Biochemist: The target is the C-terminal domain of the bacterial RNA polymerase alpha chain: MKQSELRDILKLPIANSPLSHELKMVTETLGFHTFSDLLQNRTAYLLNLPGFNQHLIYEYVEFLETNQMGHLIDP

The starting binder is an antibody Fv: VH: QVQLVQSGAEVKKPGASVKVSCKASGYIFTLVPMHWVRQAPGQGLEWMGYIIFYDGSTKYNEKFKGKATMTSDTSASTAYMELSSLRSDDTAVYYCARGKYYDVGLAYWGQGTTVTVSS VL: DIVMTQSPSTLSASVGDRVTITCKASQSVGKYLAWYQQKPGKAPKLLISDASKLQSGVPSRFSGSGSGTEFTLTISSLQPDDFATYFCQQDKSNPWTFGQGTKLEIK

Structure prediction before any mutation:
Amino acid sequence: MKQSELRDILKLPIANSPLSHELKMVTETLGFHTFSDLLQNRTAYLLNLPGFNQHLIYEYVEFLETNQMGHLIDP
Amino acid sequence: QVQLVQSGAEVKKPGASVKVSCKASGYIFTLVPMHWVRQAPGQGLEWMGYIIFYDGSTKYNEKFKGKATMTSDTSASTAYMELSSLRSDDTAVYYCARGKYYDVGLAYWGQGTTVTVSS
Amino acid sequence: DIVMTQSPSTLSASVGDRVTITCKASQSVGKYLAWYQQKPGKAPKLLISDASKLQSGVPSRFSGSGSGTEFTLTISSLQPDDFATYFCQQDKSNPWTFGQGTKLEIK
């Protein structure tokens, strides 16, 4: 139960998160639906995808770090 | 608290190359890009590109592809920019700059490195 | 490239004046616009990020507004320390681009 509880945010739909409208639109367009989907990719790769920019990468990183999941970014 | 200290002024002849360094002190997150910005005498500012320390990935302003090569040494907290095949119109002050954590705006700037290219 | 056009290019004003500098983008940059101040021989200083976010240590007489293609920097009561050149810069799209600058001079 502990591993699965710590990963509840990983299954959170991005559309249901408090993230900006722009980040939600970009992730939806690219086919990323949960934070687990995003975490399968390095941030440098995400930054090169259409619609991403450094602002949106920082928003994504900050959200995960403030939810104590920063260690999952770019392992 | 972050300080960016750049290498000293350079005088070069056309055709030479130059490598400018930018050493960061204070806390550095490896995800925060280091940017390079130039300013020709009496002119405005031009963004040249950035390098991300954690994997060495770069993004260049297309104008400077082939002219500038950005590298980094993460263990030394130092970014480098090499300018090749120098011409007189490469004469400028070259700045390194970076943002605060989570902010894209360039809050921290080096003191600038003057590169003078003359025959 | 997104062209950033500032107006005016030069502005003469007196201490105590309210001044406004405008920045127009050739295509939408959303809120992703920064304002910098530069004094001769010095590196630029970030004043405002994300169109309106005042940076720590910047006096509250500075403010920014706008979104999309039109942005303003306002100094509500000009002080002697404010005579400098001001640049806007979009940081949405590569290449990042600066406006040509606005030189604010004492009248």
């Amino acid at each position: 139960m502990k591993q699965s509880e710590l990963r509840d945010i990983l299954k959170l739909p991005i559309a249901n998160s408090p993230l900006s409208h722009e980040l939600k639109m970009v992730t939806e367009t690219l086919g990323f639906h949960t934070f687990s989907d995003l975490l399968q990719n390095r941030t440098a790769y995400l930054l090169n995808l259409p619609g991403f920019n450094q602002h949106l990468i920082y928003e994504y990183v900050e959200f995960l770090e403030t939810n104590q999941m920063g260690h999952l970014i770019d392992p | 608290q972050v300080q960016l200290v750049q290498s000293g002024a350079e005088v070069k002849k056309p055709g030479a190359s130059v490598k400018v360094s930018c050493k960061a002190s204070g806390y550095i997150f490896t995800l925060v890009p280091m940017h390079w910005v130039r300013q020709a005498p009496g002119q405005g500012l031009e963004w040249m590109g950035y390098i991300i320390f954690y994997d060495g990935s770069t993004k260049y302003n297309e104008k400077f592809k082939g002219k500038a090569t950005m590298t980094s040494d993460t263990s030394a907290s130092t970014a480098y920019m090499e300018l090749s095949s120098l011409r007189s119109d490469d004469t400028a002050v070259y700045y390194c700059a970076r943002g605060k954590y989570y902010d894209v705006g360039l809050a921290y700037w080096g003191q600038g490195t003057t590169v003078t290219v003359s025959s | 490239d997104i062209v950033m056009t500032q107006s005016p290019s030069t502005l003469s004003a007196s201490v105590g004046d309210r001044v406004t500098i405008t920045c127009k983008a050739s295509q939408s940059v959303g809120k992703y616009l920064a304002w910098y101040q530069q004094k001769p021989g010095k590196a630029p200083k970030l004043l405002i990020s994300d169109a309106s976010k005042l940076q720590s240590g910047v006096p509250s007489r500075f403010s920014g507004s706008g979104s999309g293609t039109e942005f303003t920097l306002t100094i509500s009561s000009l002080q002697p320390d404010d005579f400098a050149t001001y640049f806007c810069q979009q940081d949405k799209s590569n290449p990042w681009t600066f406006g040509q600058g606005t030189k604010l001079e004492i009248k």

Where do they meet?

Structural biologist: On a mostly helical surface, around target residues Gln54, His55 and Tyr58, with Glu22 and Glu65 offering acidic partners. Numbering runs sequentially along each chain; binder residues carry VH or VL, and unlabelled ones are the target's. All structures and binding effects here are predictions from evaluating modelled interfaces, not measurements.

Biochemist: What does VL Tyr32Asn do?

Structural biologist: The tyrosine hydrogen-bonds to Glu22 and rests against His55. The mutant underperforms the starting design in silico and has no reliable pose. Asparagine is probably too short to do both jobs.

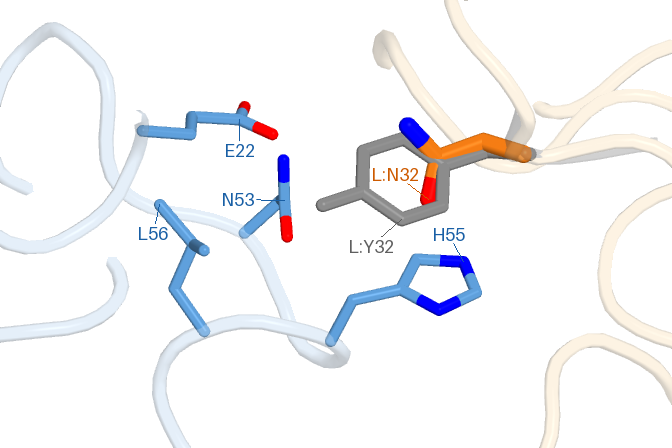
VL Tyr32Asn overlaid on the earlier pose near Glu22 and His55, with the old side chain gray, the new one orange and target residues blue. Each close-up shows one of several predicted models, with close polar atoms joined by dashes; the description keeps to bonds found in a majority of the models.

Biochemist: And VH Val104Leu?

Structural biologist: This CDR-H3 valine nestles against Gln54, His55 and Tyr58. Leucine underperforms it in silico, with no dependable placement. Both are hydrophobic, so the longer, differently branched shape may be the trouble.

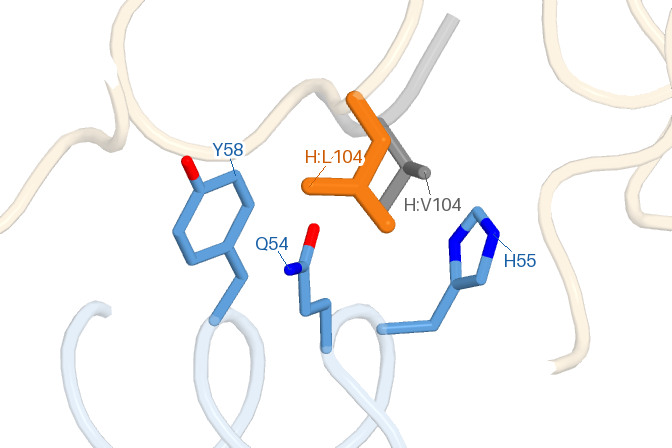
VH Val104Leu beside Gln54, His55 and Tyr58.

Biochemist: What about VH Tyr54Phe with VH Val104Ala?

Structural biologist: The CDR-H2 tyrosine touches Asp74, and the valine has the same three neighbours. Together the edits underperform in silico and leave the pose uncertain. Alanine may underfill the valine's space, but I cannot separate that from the tyrosine's lost hydroxyl.

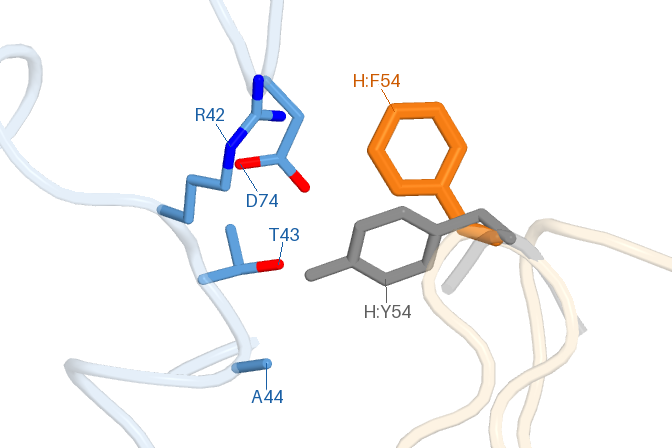
VH Tyr54Phe overlaid on the earlier pose near Arg42 and Asp74.

Biochemist: How does VH Asp103Ser fare?

Structural biologist: The aspartate only grazes Tyr58. The mutant comes out about level in silico, so the starting design remains the running best. Serine also just brushes Tyr58, suggesting a peripheral position, although the hydrogen bond from VH Tyr102 to Glu65 disappears.

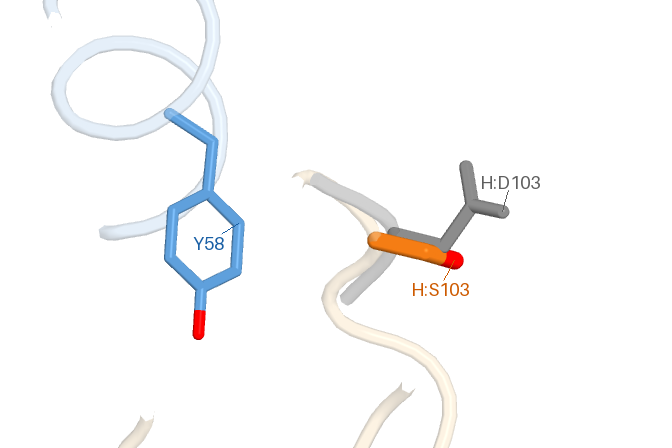
VH Asp103Ser beside Tyr58.

Biochemist: What happens with VH Val104Ile?

Structural biologist: It adds one carbon where valine meets Gln54, His55 and Tyr58. This underperforms in silico, without a trustworthy pose. Isoleucine keeps valine's branching near the backbone, so I suspect there is little spare room.

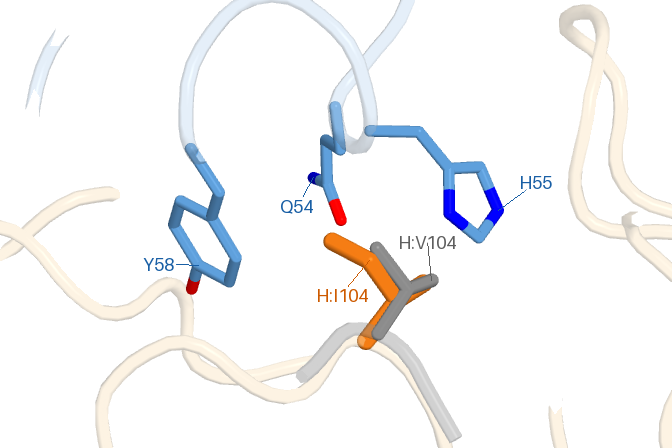
VH Val104Ile beside Gln54, His55 and Tyr58.

Biochemist: And VH Tyr101Lys?

Structural biologist: That CDR-H3 tyrosine lies against Glu65 and hydrogen-bonds to it. Lysine outperforms it in silico, and this mutant becomes the running best. The new side chain forms a salt bridge with Glu65; a positive charge plausibly suits the carboxylate better than a neutral hydroxyl does.

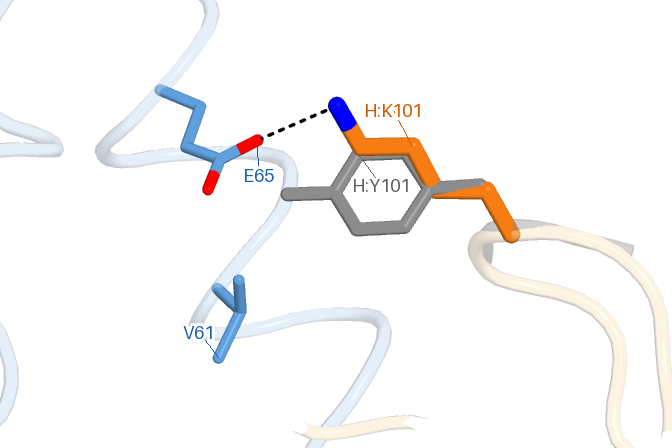
VH Tyr101Lys beside Val61 and Glu65.

Biochemist: On that background, what of VH Val32Leu with VH Tyr102His?

Structural biologist: The CDR-H1 valine scarcely reaches Tyr58, while the tyrosine covers Val61, Glu62 and Glu65, hydrogen-bonding to the last. In silico, the pair underperforms. Leucine now meets Tyr58, and histidine keeps the tyrosine's contacts except the packing against Glu65. Elsewhere, VH His35 and VL Trp96 engage Gln54, and VH Ile52 reaches Ala44. With so much gained, the contacts do not readily explain the result.

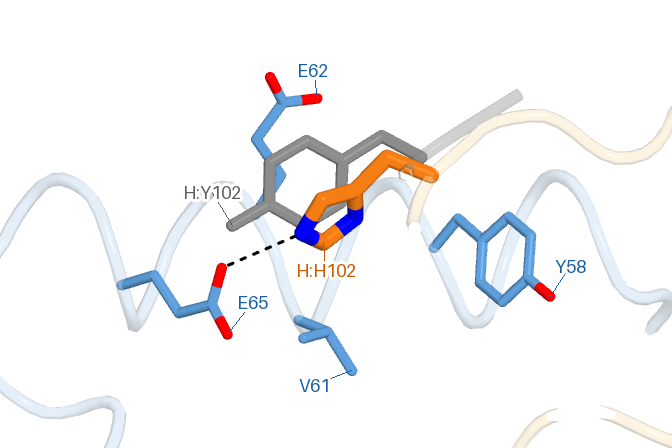
VH Tyr102His beside Tyr58, Val61, Glu62 and Glu65.

Biochemist: How about VH Tyr102Val with VL Asp91Asn?

Structural biologist: The tyrosine spans that same patch, and the CDR-L3 aspartate holds His55 through backbone and side-chain hydrogen bonds. This mutant underperforms heavily in silico and cannot be placed with confidence. Losing the ring, the negative charge or both could be responsible.

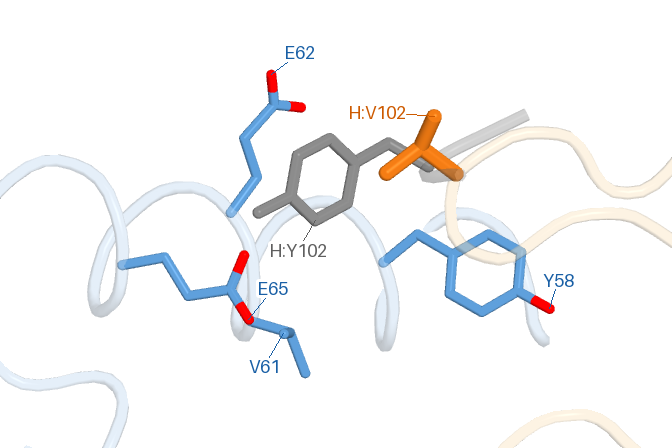
VH Tyr102Val beside Tyr58, Val61, Glu62 and Glu65.

Biochemist: What does VL Tyr32Phe do?

Structural biologist: In the running best, the tyrosine leans on Glu22 and His55 and hydrogen-bonds to Glu22. Phenylalanine underperforms in silico. Its ring still meets His55, but the Glu22 contacts go, as does a hydrogen bond from VH Tyr54 to Arg42. The hydroxyl therefore seems to matter.

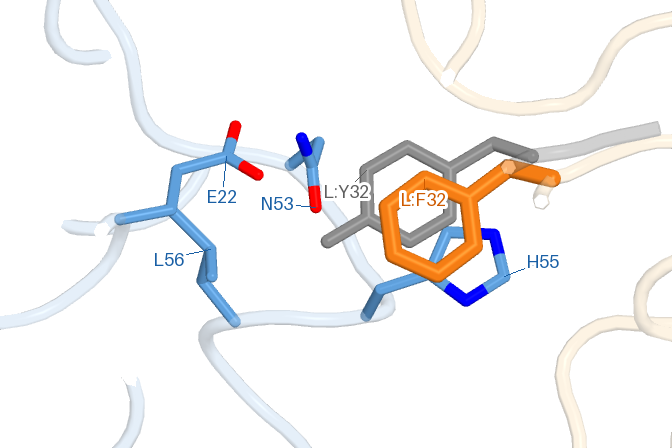
VL Tyr32Phe beside Glu22 and His55.

Biochemist: And VH Pro33Thr?

Structural biologist: This CDR-H1 proline sits against Gln54. The mutant outperforms by a wide margin in silico and becomes the running best, retaining VH Lys101. Threonine only skims Gln54 and Tyr58, while VH Phe29 settles onto Tyr58 and VH Tyr54 loses Arg42 and Asp74. Those contacts hardly account for the size of the gain; removing proline's backbone constraint may let the loop sit better.

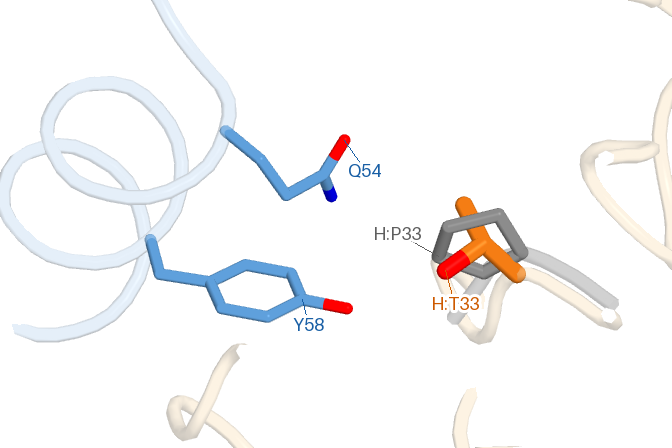
VH Pro33Thr beside Gln54 and Tyr58.

Biochemist: From there, what about VH Val104Arg?

Structural biologist: Valine still fits against Gln54, His55 and Tyr58. Arginine underperforms sharply in silico, and no convincing pose emerges. A long, charged side chain is probably hard to accommodate in that space.

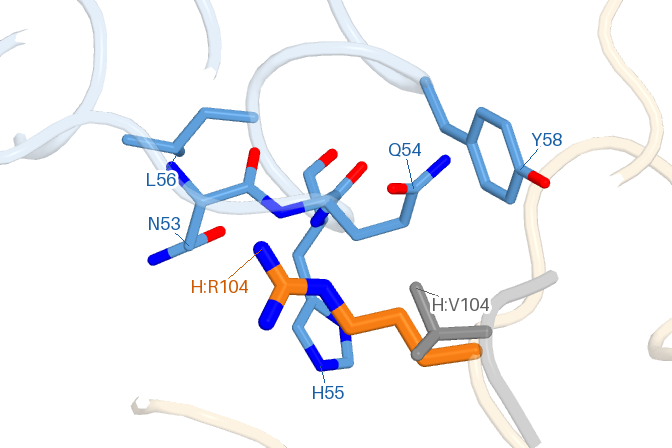
VH Val104Arg overlaid on the earlier pose near Gln54, His55 and Tyr58.

Biochemist: What if VL Tyr32Thr and VL Asp91Thr come together?

Structural biologist: Both original residues contact His55, and the tyrosine also holds Glu22. The combination underperforms in silico. VL Thr32 touches His55 but loses Glu22, while VL Thr91 keeps the hydrogen bonds to His55 and adds packing. VL Lys92 gains a salt bridge with Glu22, apparently without making up the difference.

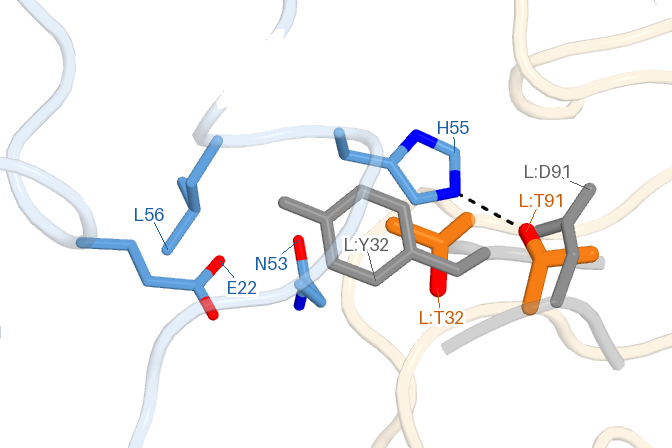
VL Tyr32Thr and VL Asp91Thr beside Glu22 and His55.

Biochemist: How does VH Tyr102Arg compare?

Structural biologist: The tyrosine lies across Val61, Glu62 and Glu65, with its hydrogen bond to Glu65. In silico, arginine underperforms it. It makes a salt bridge with Glu65 and touches Tyr58, but gives up Val61 and Glu62. VH Phe29 also leaves Tyr58, while VL Trp96 reaches Gln54. A ring along this helix seems worth more here than a charge pair.

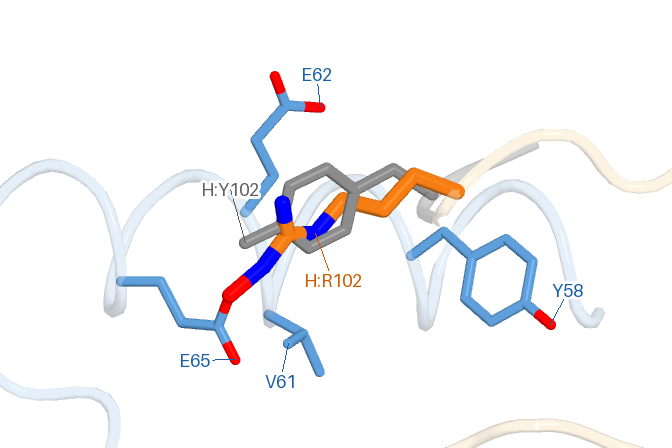
VH Tyr102Arg beside Tyr58, Val61, Glu62 and Glu65.

Biochemist: And VL Asp91Gln?

Structural biologist: Aspartate has its backbone and side-chain hydrogen bonds with His55. The mutant underperforms in silico. Only the backbone bond survives, perhaps because the longer, neutral glutamine presents its polar end poorly to the histidine.

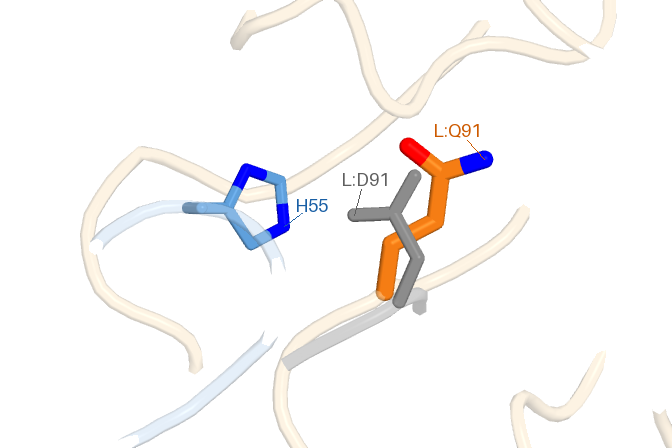
VL Asp91Gln beside His55.

Biochemist: What does VL Tyr32Thr do alone?

Structural biologist: It removes the ring spanning Glu22 and His55, leaving VL Asp91 in place. The mutant underperforms severely in silico, with its pose unresolved. Since the double threonine mutant loses less, VL Asp91Thr appears to cushion this edit, though it need not help on its own.

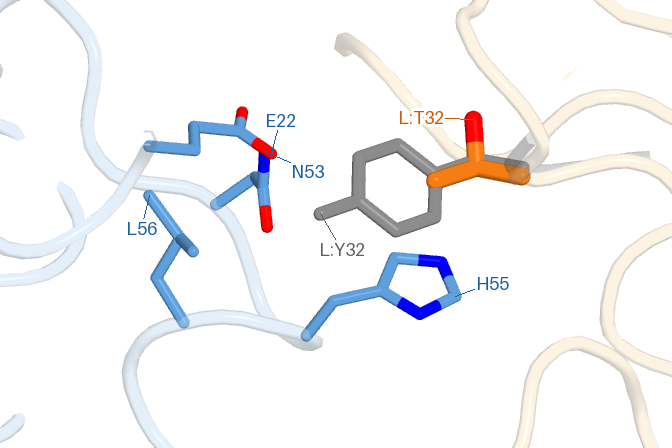
VL Tyr32Thr overlaid on the earlier pose near Glu22 and His55.

Biochemist: And VL Tyr32Leu?

Structural biologist: The same contacts with Glu22 and His55 are involved. Leucine greatly underperforms tyrosine in silico and yields no reliable pose. Hydrophobic bulk seems a poor substitute for a flat ring with a polar tip.

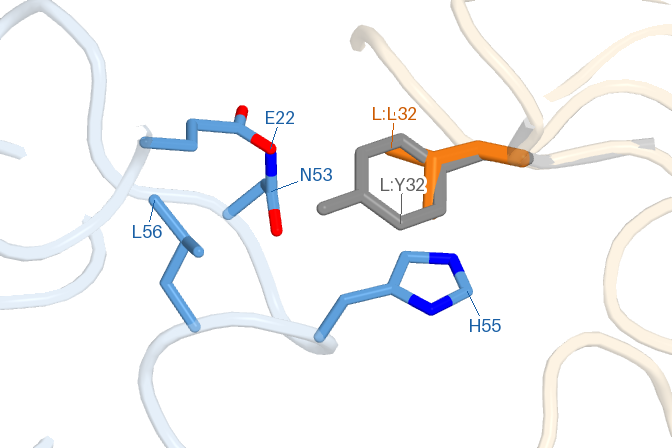
VL Tyr32Leu overlaid on the earlier pose near Glu22 and His55.

Biochemist: What about VH Thr30Arg with VH Thr33Phe?

Structural biologist: VH Thr30 has no consistent target contact, and VH Thr33 only skims Gln54 and Tyr58. This mutant outperforms the running best in silico and replaces it. Arginine hydrogen-bonds to the backbone of Gly70 and Ile73, and phenylalanine fits against Leu47, Gln54 and Tyr58. VH His35 gains a hydrogen bond to Gln54, and VH Asp55 forms a salt bridge with Arg42, though it also approaches the like-charged Asp74. The larger side chains probably reach surface the threonines miss, but neither edit can take the credit alone.

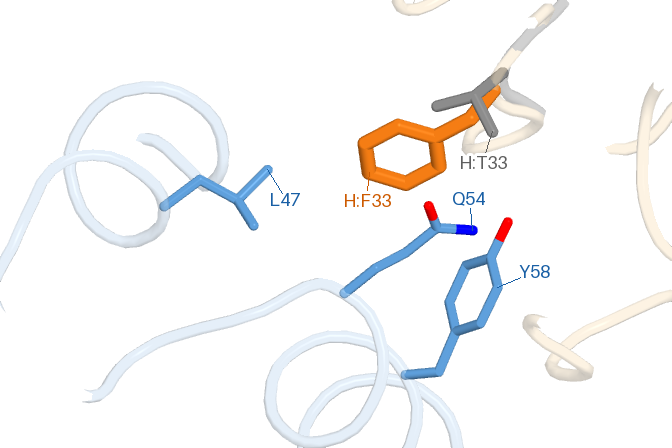
VH Thr33Phe beside Leu47, Gln54 and Tyr58.

Biochemist: Which design leads overall?

Structural biologist: That one, differing from the start by VH Thr30Arg, VH Pro33Phe and VH Tyr101Lys. It far outperforms the starting design in silico, and its interface is confidently predicted. Its sequence is: VH: QVQLVQSGAEVKKPGASVKVSCKASGYIFRLVFMHWVRQAPGQGLEWMGYIIFYDGSTKYNEKFKGKATMTSDTSASTAYMELSSLRSDDTAVYYCARGKKYDVGLAYWGQGTTVTVSS VL: DIVMTQSPSTLSASVGDRVTITCKASQSVGKYLAWYQQKPGKAPKLLISDASKLQSGVPSRFSGSGSGTEFTLTISSLQPDDFATYFCQQDKSNPWTFGQGTKLEIK

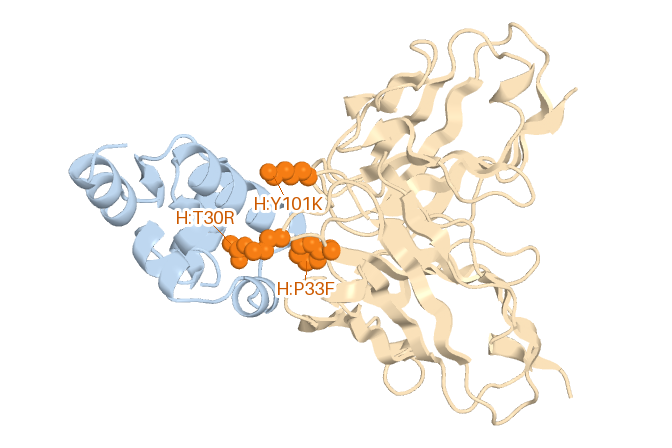
The whole final complex, with the target pale blue, the binder pale orange and side chains that differ from the start as orange spheres.

Biochemist: So what does this target want from a binder?

Structural biologist: The predictions favor a close fit around Gln54, His55 and Tyr58. That means compact VH Val104 against all three, VL Asp91 hydrogen-bonding to His55, and VL Tyr32 offering a ring to His55 and a hydroxyl to Glu22. In CDR-H1, they favor aromatic VH Phe33 paired with VH Arg30, a long hydrogen-bond donor that reaches the target's backbone. They also favor the ring of VH Tyr102 over Val61 and Glu62, and positively charged VH Lys101, although its salt bridge to Glu65 is not among the final model's contacts.

They argue against proline at VH position 33, larger side chains at VH position 104, and replacing VL Tyr32 or VH Tyr102. An added salt bridge or extra packing does not guarantee stronger predicted binding, especially when an existing contact is given up for it.